Interviewer: The target is a bacterial HPr domain-containing protein: MKDNNITVNLPRNTEDHPVAMLVQIASRFQSRIYMSEGSRRVNAKSIMGMMALGLNNGSKLYVSAEGEDEEAAITAISDYLLGEAI

The starting antibody Fv, numbered sequentially along each chain, is: VH: QVQLVQSGAEVKKPGASVKVSCKASGYTFTRYAINWMRQAPGQGLEWMGWIDTIFAYTTYADKFQGRVTFTLDTSISTAYMELSRLRSDDTAVYYCARLYEDLEIGAMYLDIWGQGTLVTVSS VL: DVVMTQSPLSLPVTLGQPASISCRSSQSLYLTDGISVLHWYLQKPGQSPQLLIYLASNRFSGVPDRFSGSGSGTDFTLKISRVEAEDVGVYYCMQSLGLRFTFGQGTKLEIK

Here is the predicted structure of the unmutated complex.
């Protein structure tokens, strides 16, 4: 398992809905990926779950990935949430 | 029980617009996204996009981007699809379908379909 | 976009005989835990499509056990052990990986 604690820092622009983009990114990996904020824990591949959680700048999220591609998954999710691209 | 009921058939001229309704009953409307598909006569199914029922977020297939608009009226559990600048090759049966989601794994599939709405575009 | 390719496109079958329909995707449909997001629909003449099989191999409620789905990743098969007259129609596979869905071209099953 790989994990990361992230303070969300997405660009404030006219970009597509960030929740939908995150779900698309997460769905490319075979790992189990979960996002946690306080006591709420949501599957990052669930569009309805992630929309309920939301991605608000300044929010502190705990992200975990477990599977064969867990390292790539946690990196891609972290980069997206921090507004960074490789 | 759980069902999606669509508006009746429409005949339109090229250049017009059409708006198809899809009324849900028997379930909590805001728990499931609504997808739209079409099927030209004698042809296969074509996915047009979906709309989530909480935030009205839309995803459109590239082919329809700029011509199609999905909207909601959650007070009557109804989704709408509007297609503009109609052409004769837009003649098709248009379907709405409910997107079921398994929240534990994030898997999604279309479990309940409306009866279809024939839209005929002719001069 | 993920391209879904079905074969055959036309399938004449003798009543009571087995039938098999293939669906291949242009990329892997693995989501998680060995689960592939590939689904099968049947559109009977004059009707809307109905879900038959979800997640490659699970029969939807009310679907007879003569229908079975198999496969994973990119290669999937729908089988009917003994074709009945009510099985006539067009069979579609559909992928739901991510948020942009695609259908196969359809396979028309007819009794010959």
């Amino acid at each position: 398992m790989k994990d990361n604690n992230i303070t969300v820092n997405l660009p404030r622009n006219t970009e597509d809905h960030p929740v939908a983009m995150l779900v698309q990114i997460a769905s490319r990996f075979q790992s189990r990926i979960y996002m946690s904020e306080g006591s709420r824990r949501v599957n990052a591949k669930s569009i309805m779950g992630m929309m309920a959680l939301g991605l608000n700048n300044g929010s502190k999220l705990y992200v975990s990935a477990e599977g064969e591609d867990e390292e790539a998954a946690i990196t891609a999710i972290s980069d997206y949430l921090l507004g960074e691209a490789i | 029980q759980v069902q999606l009921v669509q508006s009746g058939a429409e005949v339109k001229k090229p250049g017009a617009s059409v708006k198809v309704s899809c009324k849900a009953s028997g379930y909590t409307f805001t728990r499931y996204a609504i997808n739209w598909m079409r099927q030209a006569p004698g042809q296969g199914l074509e996915w047009m996009g979906w709309i989530d029922t909480i935030f009205a977020y839309t995803t459109y297939a590239d082919k329809f981007q700029g011509r199609v608009t999905f909207t909601l009226d959650t007070s009557i559990s109804t989704a709408y699809m509007e297609l503009s600048r109609l052409r004769s090759d837009d003649t098709a049966v248009y379907y709405c379908a409910r997107l079921y989601e398994d929240l534990e794994i994030g898997a999604m599939y279309l479990d309940i379909w409306g009866q279809g709405t024939l839209v005929t575009v002719s001069s | 976009d993920v391209v879904m390719t079905q074969s055959p496109l036309s399938l004449p079958v003798t009543l009571g005989q087995p039938a098999s329909i293939s669906c291949r995707s242009s990329q892997s449909l693995y989501l998680t835990d060995g689960i592939s997001v590939l689904h099968w629909y049947l559109q009977k003449p004059g009707q809307s499509p109905q879900l038959l099989i979800y997640l490659a191999s699970n029969r939807f409620s009310g679907v007879p056990d003569r229908f079975s789905g198999s496969g994973s990743g990119t290669d999937f098969t729908l089988k009917i052990s003994r074709v009945e007259a009510e099985d006539v129609g067009v069979y579609y596979c559909m992928q739901s990986l991510g948020l942009r869905f695609t259908f196969g071209q359809g396979t028309k099953l007819e009794i010959k």

Where do they meet?

Designer: The heavy chain covers a hydrophobic helical patch around target I47, M48 and M51, while the light chain reaches polar target Q30, R32 and K45. All structures and binding outcomes here are computed, not measured.

Interviewer: What about heavy-chain T30→W with E101→Q?

Designer: T30 grazes target M48, while E101, in CDR-H3, hydrogen-bonds to target S46 and the backbone of I47 and M48. The mutant ranks far lower, with no reliable pose. Backbone amides probably prefer a charged carboxylate to glutamine, though tryptophan's bulk may also matter.

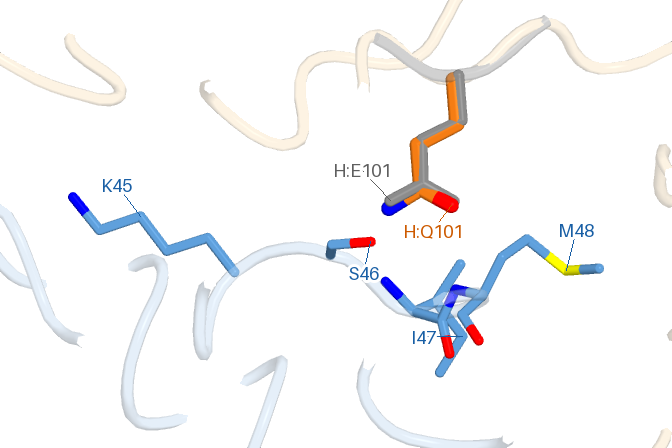
Heavy-chain E101→Q is overlaid on the reference pose, old side chain gray and new orange, with target K45, S46, I47 and M48 blue. The close-ups each come from a single predicted structure, whose polar contacts are dashed; some don't hold up in repeat predictions, and the text doesn't count them.

Interviewer: And heavy-chain A33→G with light-chain Y30→S?

Designer: A33 has no stable target contact; Y30 rests against target Q30. This pair is predicted to bind better and becomes the reference. Serine keeps that contact, and heavy-chain D52 and F55 gain packing against target M48. Smaller side chains may let the loops settle, but neither substitution can be credited alone.

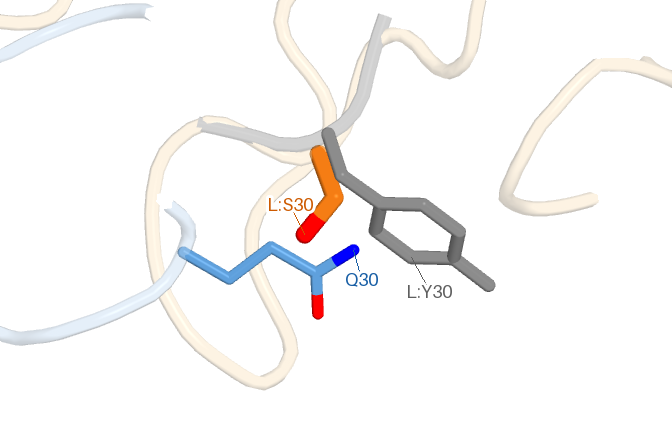
Light-chain Y30→S is shown beside target Q30.

Interviewer: What does heavy-chain R31→D do?

Designer: R31, in CDR-H1, makes no lasting contact with the target. Aspartate is expected to hurt greatly, and the complex becomes uncertain. The contacts don't explain this.

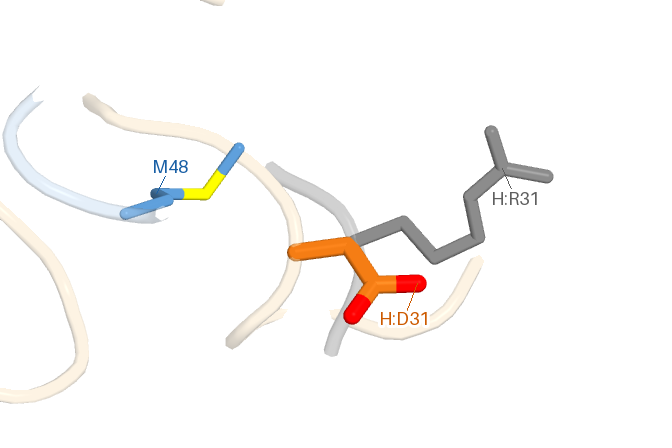
Heavy-chain R31→D is shown with target M48.

Interviewer: Heavy-chain L103→Y with light-chain D33→S?

Designer: L103 brushes target N43, S46, M48 and G49; D33 lightly touches target Q30 and R32. By the model, binding is far less likely, and no clear pose emerges. Tyrosine may crowd the surface, or losing the negative charge near target R32 may matter.

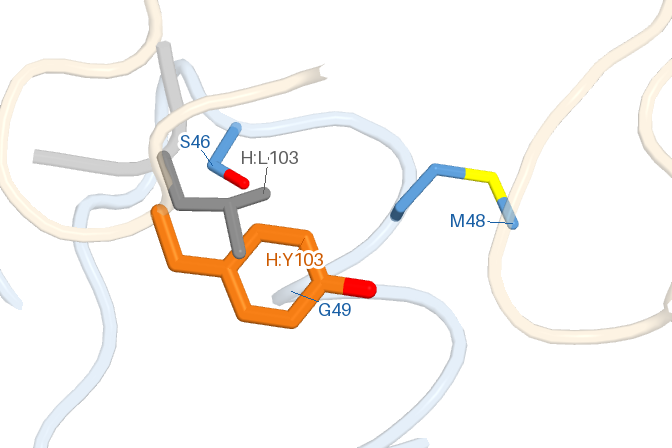
Heavy-chain L103→Y appears with target S46, M48 and G49.

Interviewer: How about heavy-chain Y57→S and E104→L?

Designer: Y57, in CDR-H2, lies against target H17, A20 and M51, and E104's backbone hydrogen-bonds to target N43. The pair ranks far lower, without a dependable pose. Serine probably cannot replace the ring's broad packing, although removing E104's charge could contribute.

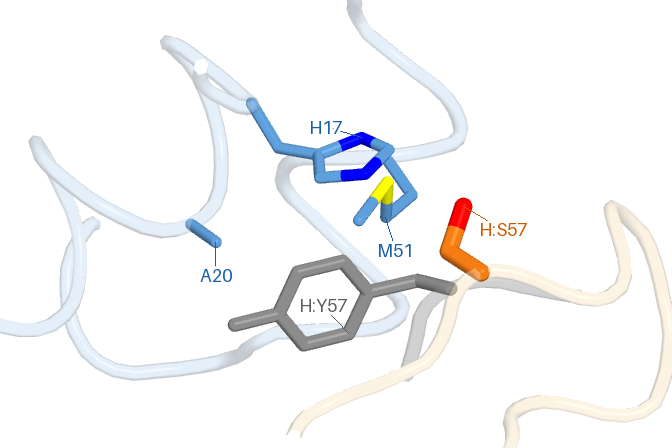
Heavy-chain Y57→S is overlaid on the reference pose beside target H17, A20 and M51.

Interviewer: Heavy-chain F55→D with light-chain T32→S?

Designer: F55 contacts target M48 and M51; T32 leans on target R32 and hydrogen-bonds to K45. Predicted binding is much worse, and the antibody's placement is unclear. Aspartate is plausibly a poor neighbour for methionines, while serine keeps threonine's hydroxyl but loses its methyl.

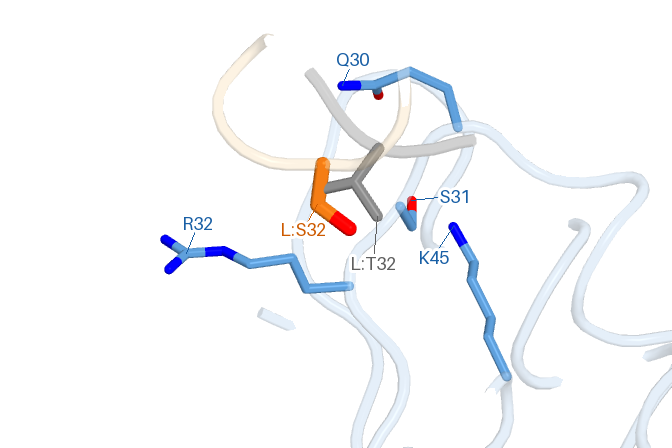
Light-chain T32→S appears with target Q30, S31, R32 and K45.

Interviewer: And heavy-chain F55→K with E101→G?

Designer: F55 covers those methionines, and E101 bonds to target S46 through M48. This mutant ranks far below the reference, with no trustworthy pose. Lysine brings charge to a nonpolar patch and glycine deletes the carboxylate; either could be responsible.

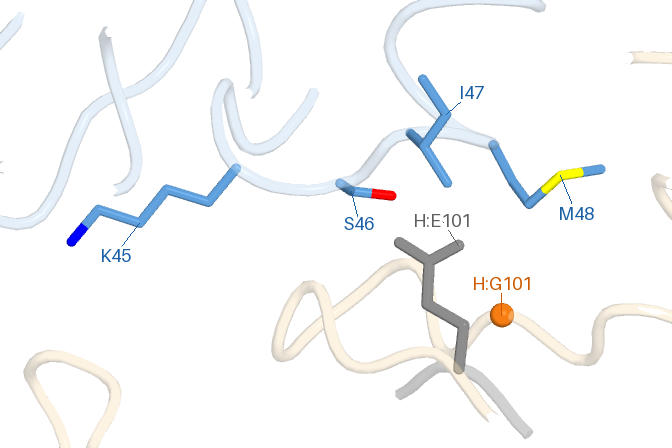
Heavy-chain E101→G appears with target K45, S46, I47 and M48.

Interviewer: What about heavy-chain L103→G and M108→L?

Designer: Both lie in CDR-H3, where L103 skims the surface around target S46 and M108 meets target I47. The ranking is about level, so the reference stays. Glycine still grazes target N43 and S46, while L108 has no steady contact. Neither original side chain seems essential, unless the changes offset each other.

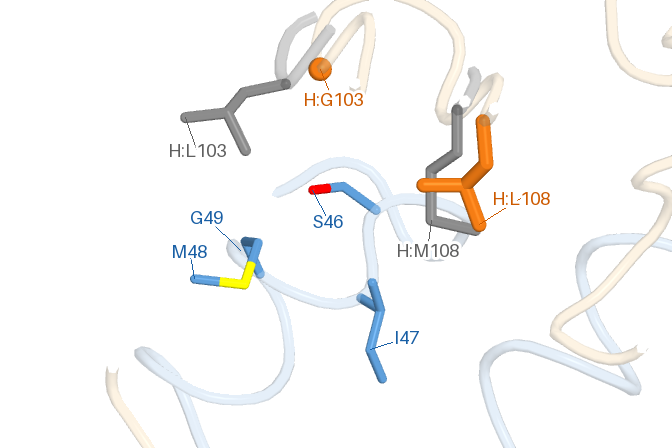
Heavy-chain L103→G and M108→L appear with target S46, I47, M48 and G49.

Interviewer: Heavy-chain G106→Y with light-chain T32→L?

Designer: G106 just reaches target N43, K45 and S46, and T32 engages target R32 and K45. These substitutions are expected to hurt badly, leaving the pose unresolved. There may be no room for a ring, and leucine's side chain cannot make threonine's hydrogen bond.

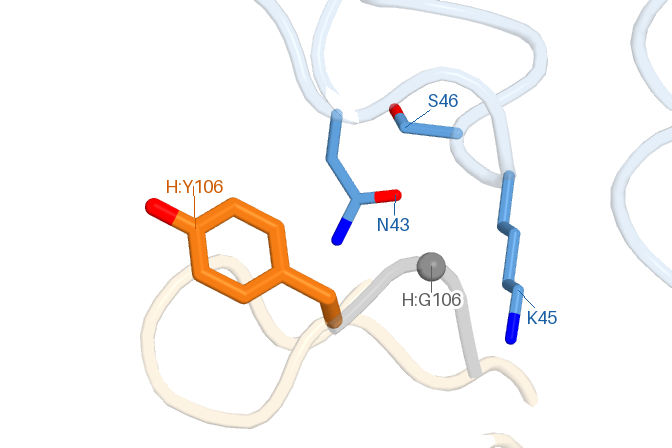
Heavy-chain G106→Y is overlaid on the reference pose beside target N43, K45 and S46.

Interviewer: And heavy-chain I54→V with E101→I?

Designer: Both touch target M48, with E101 also supplying its hydrogen bonds. The mutant is far less likely to bind, by the model, and cannot be placed confidently. Isoleucine's inability to accept those bonds is the likelier cause, though valine's effect isn't separated.

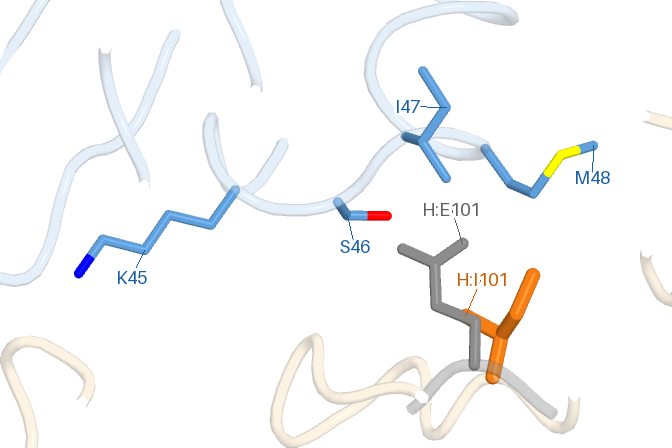
Heavy-chain E101→I is overlaid on the reference pose beside target K45, S46, I47 and M48.

Interviewer: What does heavy-chain D52→S do?

Designer: D52, in CDR-H2, sits against target M48. Serine ranks higher, and this mutant becomes the reference. It only grazes M48, so the benefit may come from removing a charge beside a hydrophobic side chain.

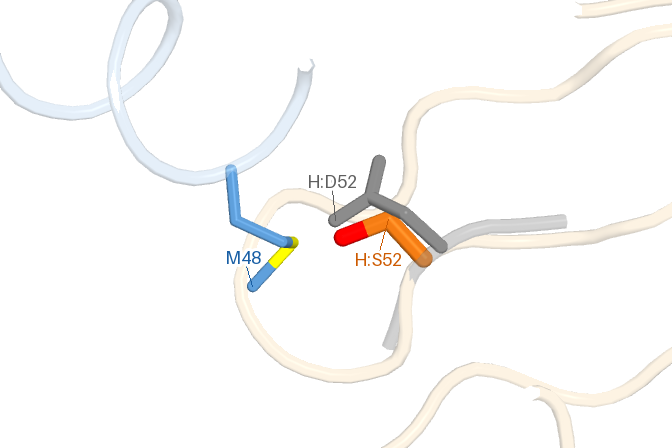
Heavy-chain D52→S is shown beside target M48.

Interviewer: Heavy-chain L103→Y with light-chain D33→L?

Designer: In this reference, L103 contacts target M48 and D33 forms a salt bridge with target R32. The pair is predicted to bind much worse, with no settled pose. Both mutants carrying this tyrosine also lose the aspartate, so crowding and lost charge pairing remain alternative explanations.

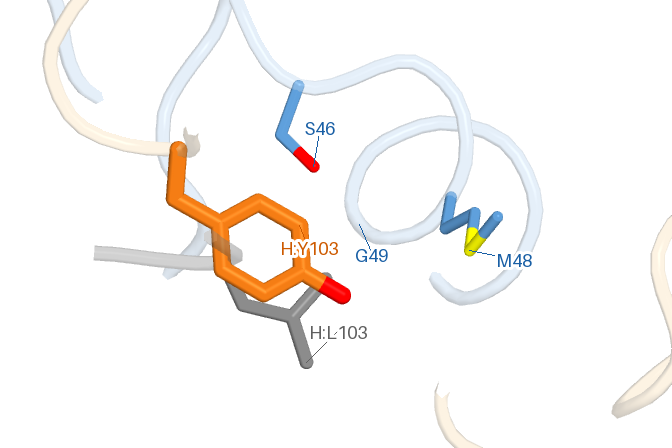
Heavy-chain L103→Y is shown with target S46, M48 and G49.

Interviewer: How about light-chain L99→M?

Designer: L99, in CDR-L3, nestles against target A20, V23, Q24 and I47. Methionine ranks far lower. It touches the same residues, so contacts alone don't explain the drop; perhaps branched, less flexible leucine fits more snugly.

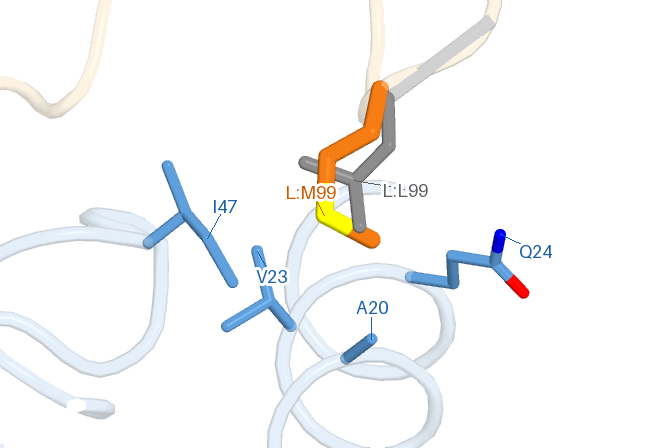
Light-chain L99→M appears with target A20, V23, Q24 and I47.

Interviewer: And heavy-chain S52→L with I54→L?

Designer: S52 brushes target M48, and I54 packs against it. Together the substitutions are expected to help, giving a new reference. L52 packs against target I47 and M48, while L54 has no stable contact. Heavy-chain L103 gains a backbone hydrogen bond to target N43, and heavy-chain W50 loses its packing with target I47. Hydrophobic coverage from L52 is a plausible reason, though it isn't isolated.

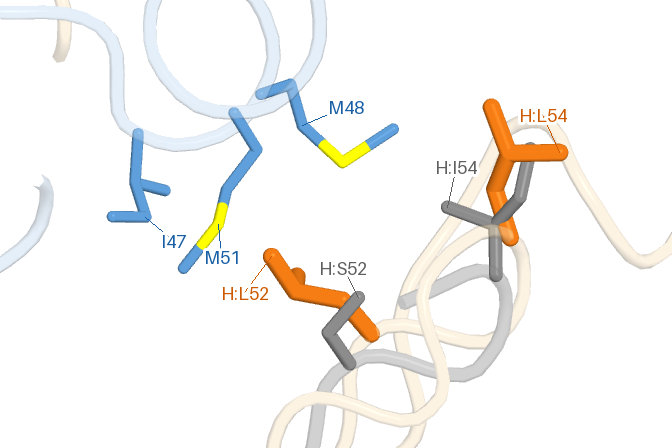
Heavy-chain S52→L and I54→L appear with target I47, M48 and M51.

Interviewer: What about heavy-chain R31→D on this reference?

Designer: Here R31 lightly touches target M48. The mutant ranks about the same and isn't kept. Aspartate makes similarly faint contact. Its earlier large penalty apparently depends on context, perhaps on the residues at heavy-chain 52 and 54.

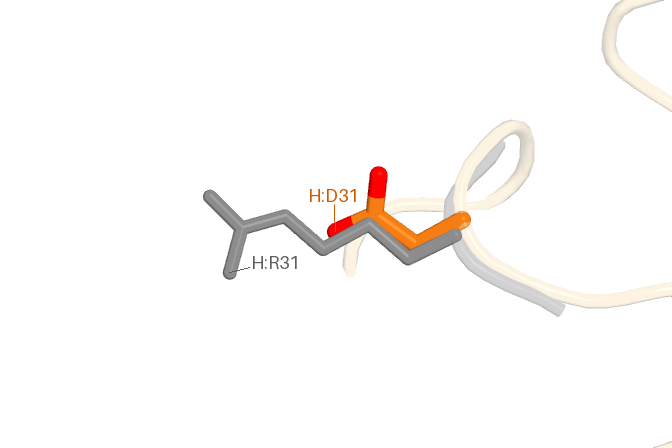
Heavy-chain R31→D is shown with no target residue near enough to draw.

Interviewer: Which design ranks highest overall?

Designer: The one carrying heavy-chain A33→G, D52→L and I54→L, plus light-chain Y30→S. It ranks far above the start, with a confidently predicted interface: VH: QVQLVQSGAEVKKPGASVKVSCKASGYTFTRYGINWMRQAPGQGLEWMGWILTLFAYTTYADKFQGRVTFTLDTSISTAYMELSRLRSDDTAVYYCARLYEDLEIGAMYLDIWGQGTLVTVSS VL: DVVMTQSPLSLPVTLGQPASISCRSSQSLSLTDGISVLHWYLQKPGQSPQLLIYLASNRFSGVPDRFSGSGSGTDFTLKISRVEAEDVGVYYCMQSLGLRFTFGQGTKLEIK

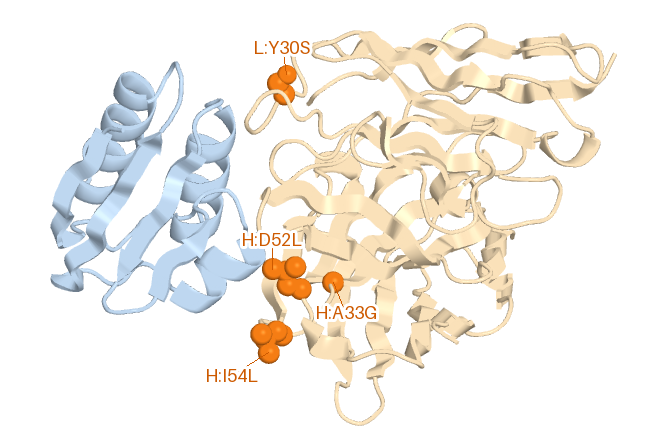
The whole complex shows the target pale blue, the antibody pale orange, and side chains differing from the start as orange spheres.

Interviewer: What does this target want from a binder?

Designer: The predictions favor hydrophobic and aromatic cover over target I47, M48 and M51, from heavy-chain L52, F55 and Y57, with light-chain L99 against the helix bearing target A20 and Q24. They also favor polar partners alongside: heavy-chain E101's carboxylate at target S46 and the adjoining backbone, light-chain T32's hydroxyl at target K45, and light-chain D33 opposite target R32. Small residues at heavy-chain 33 and light-chain 30 are favored together.

They disfavor methionine at light-chain 99 and aspartate at heavy-chain 52. On the weaker evidence of paired substitutions, they also argue against replacing heavy-chain E101 or Y57, placing charge at heavy-chain 55, or putting tyrosine at heavy-chain 103 or 106.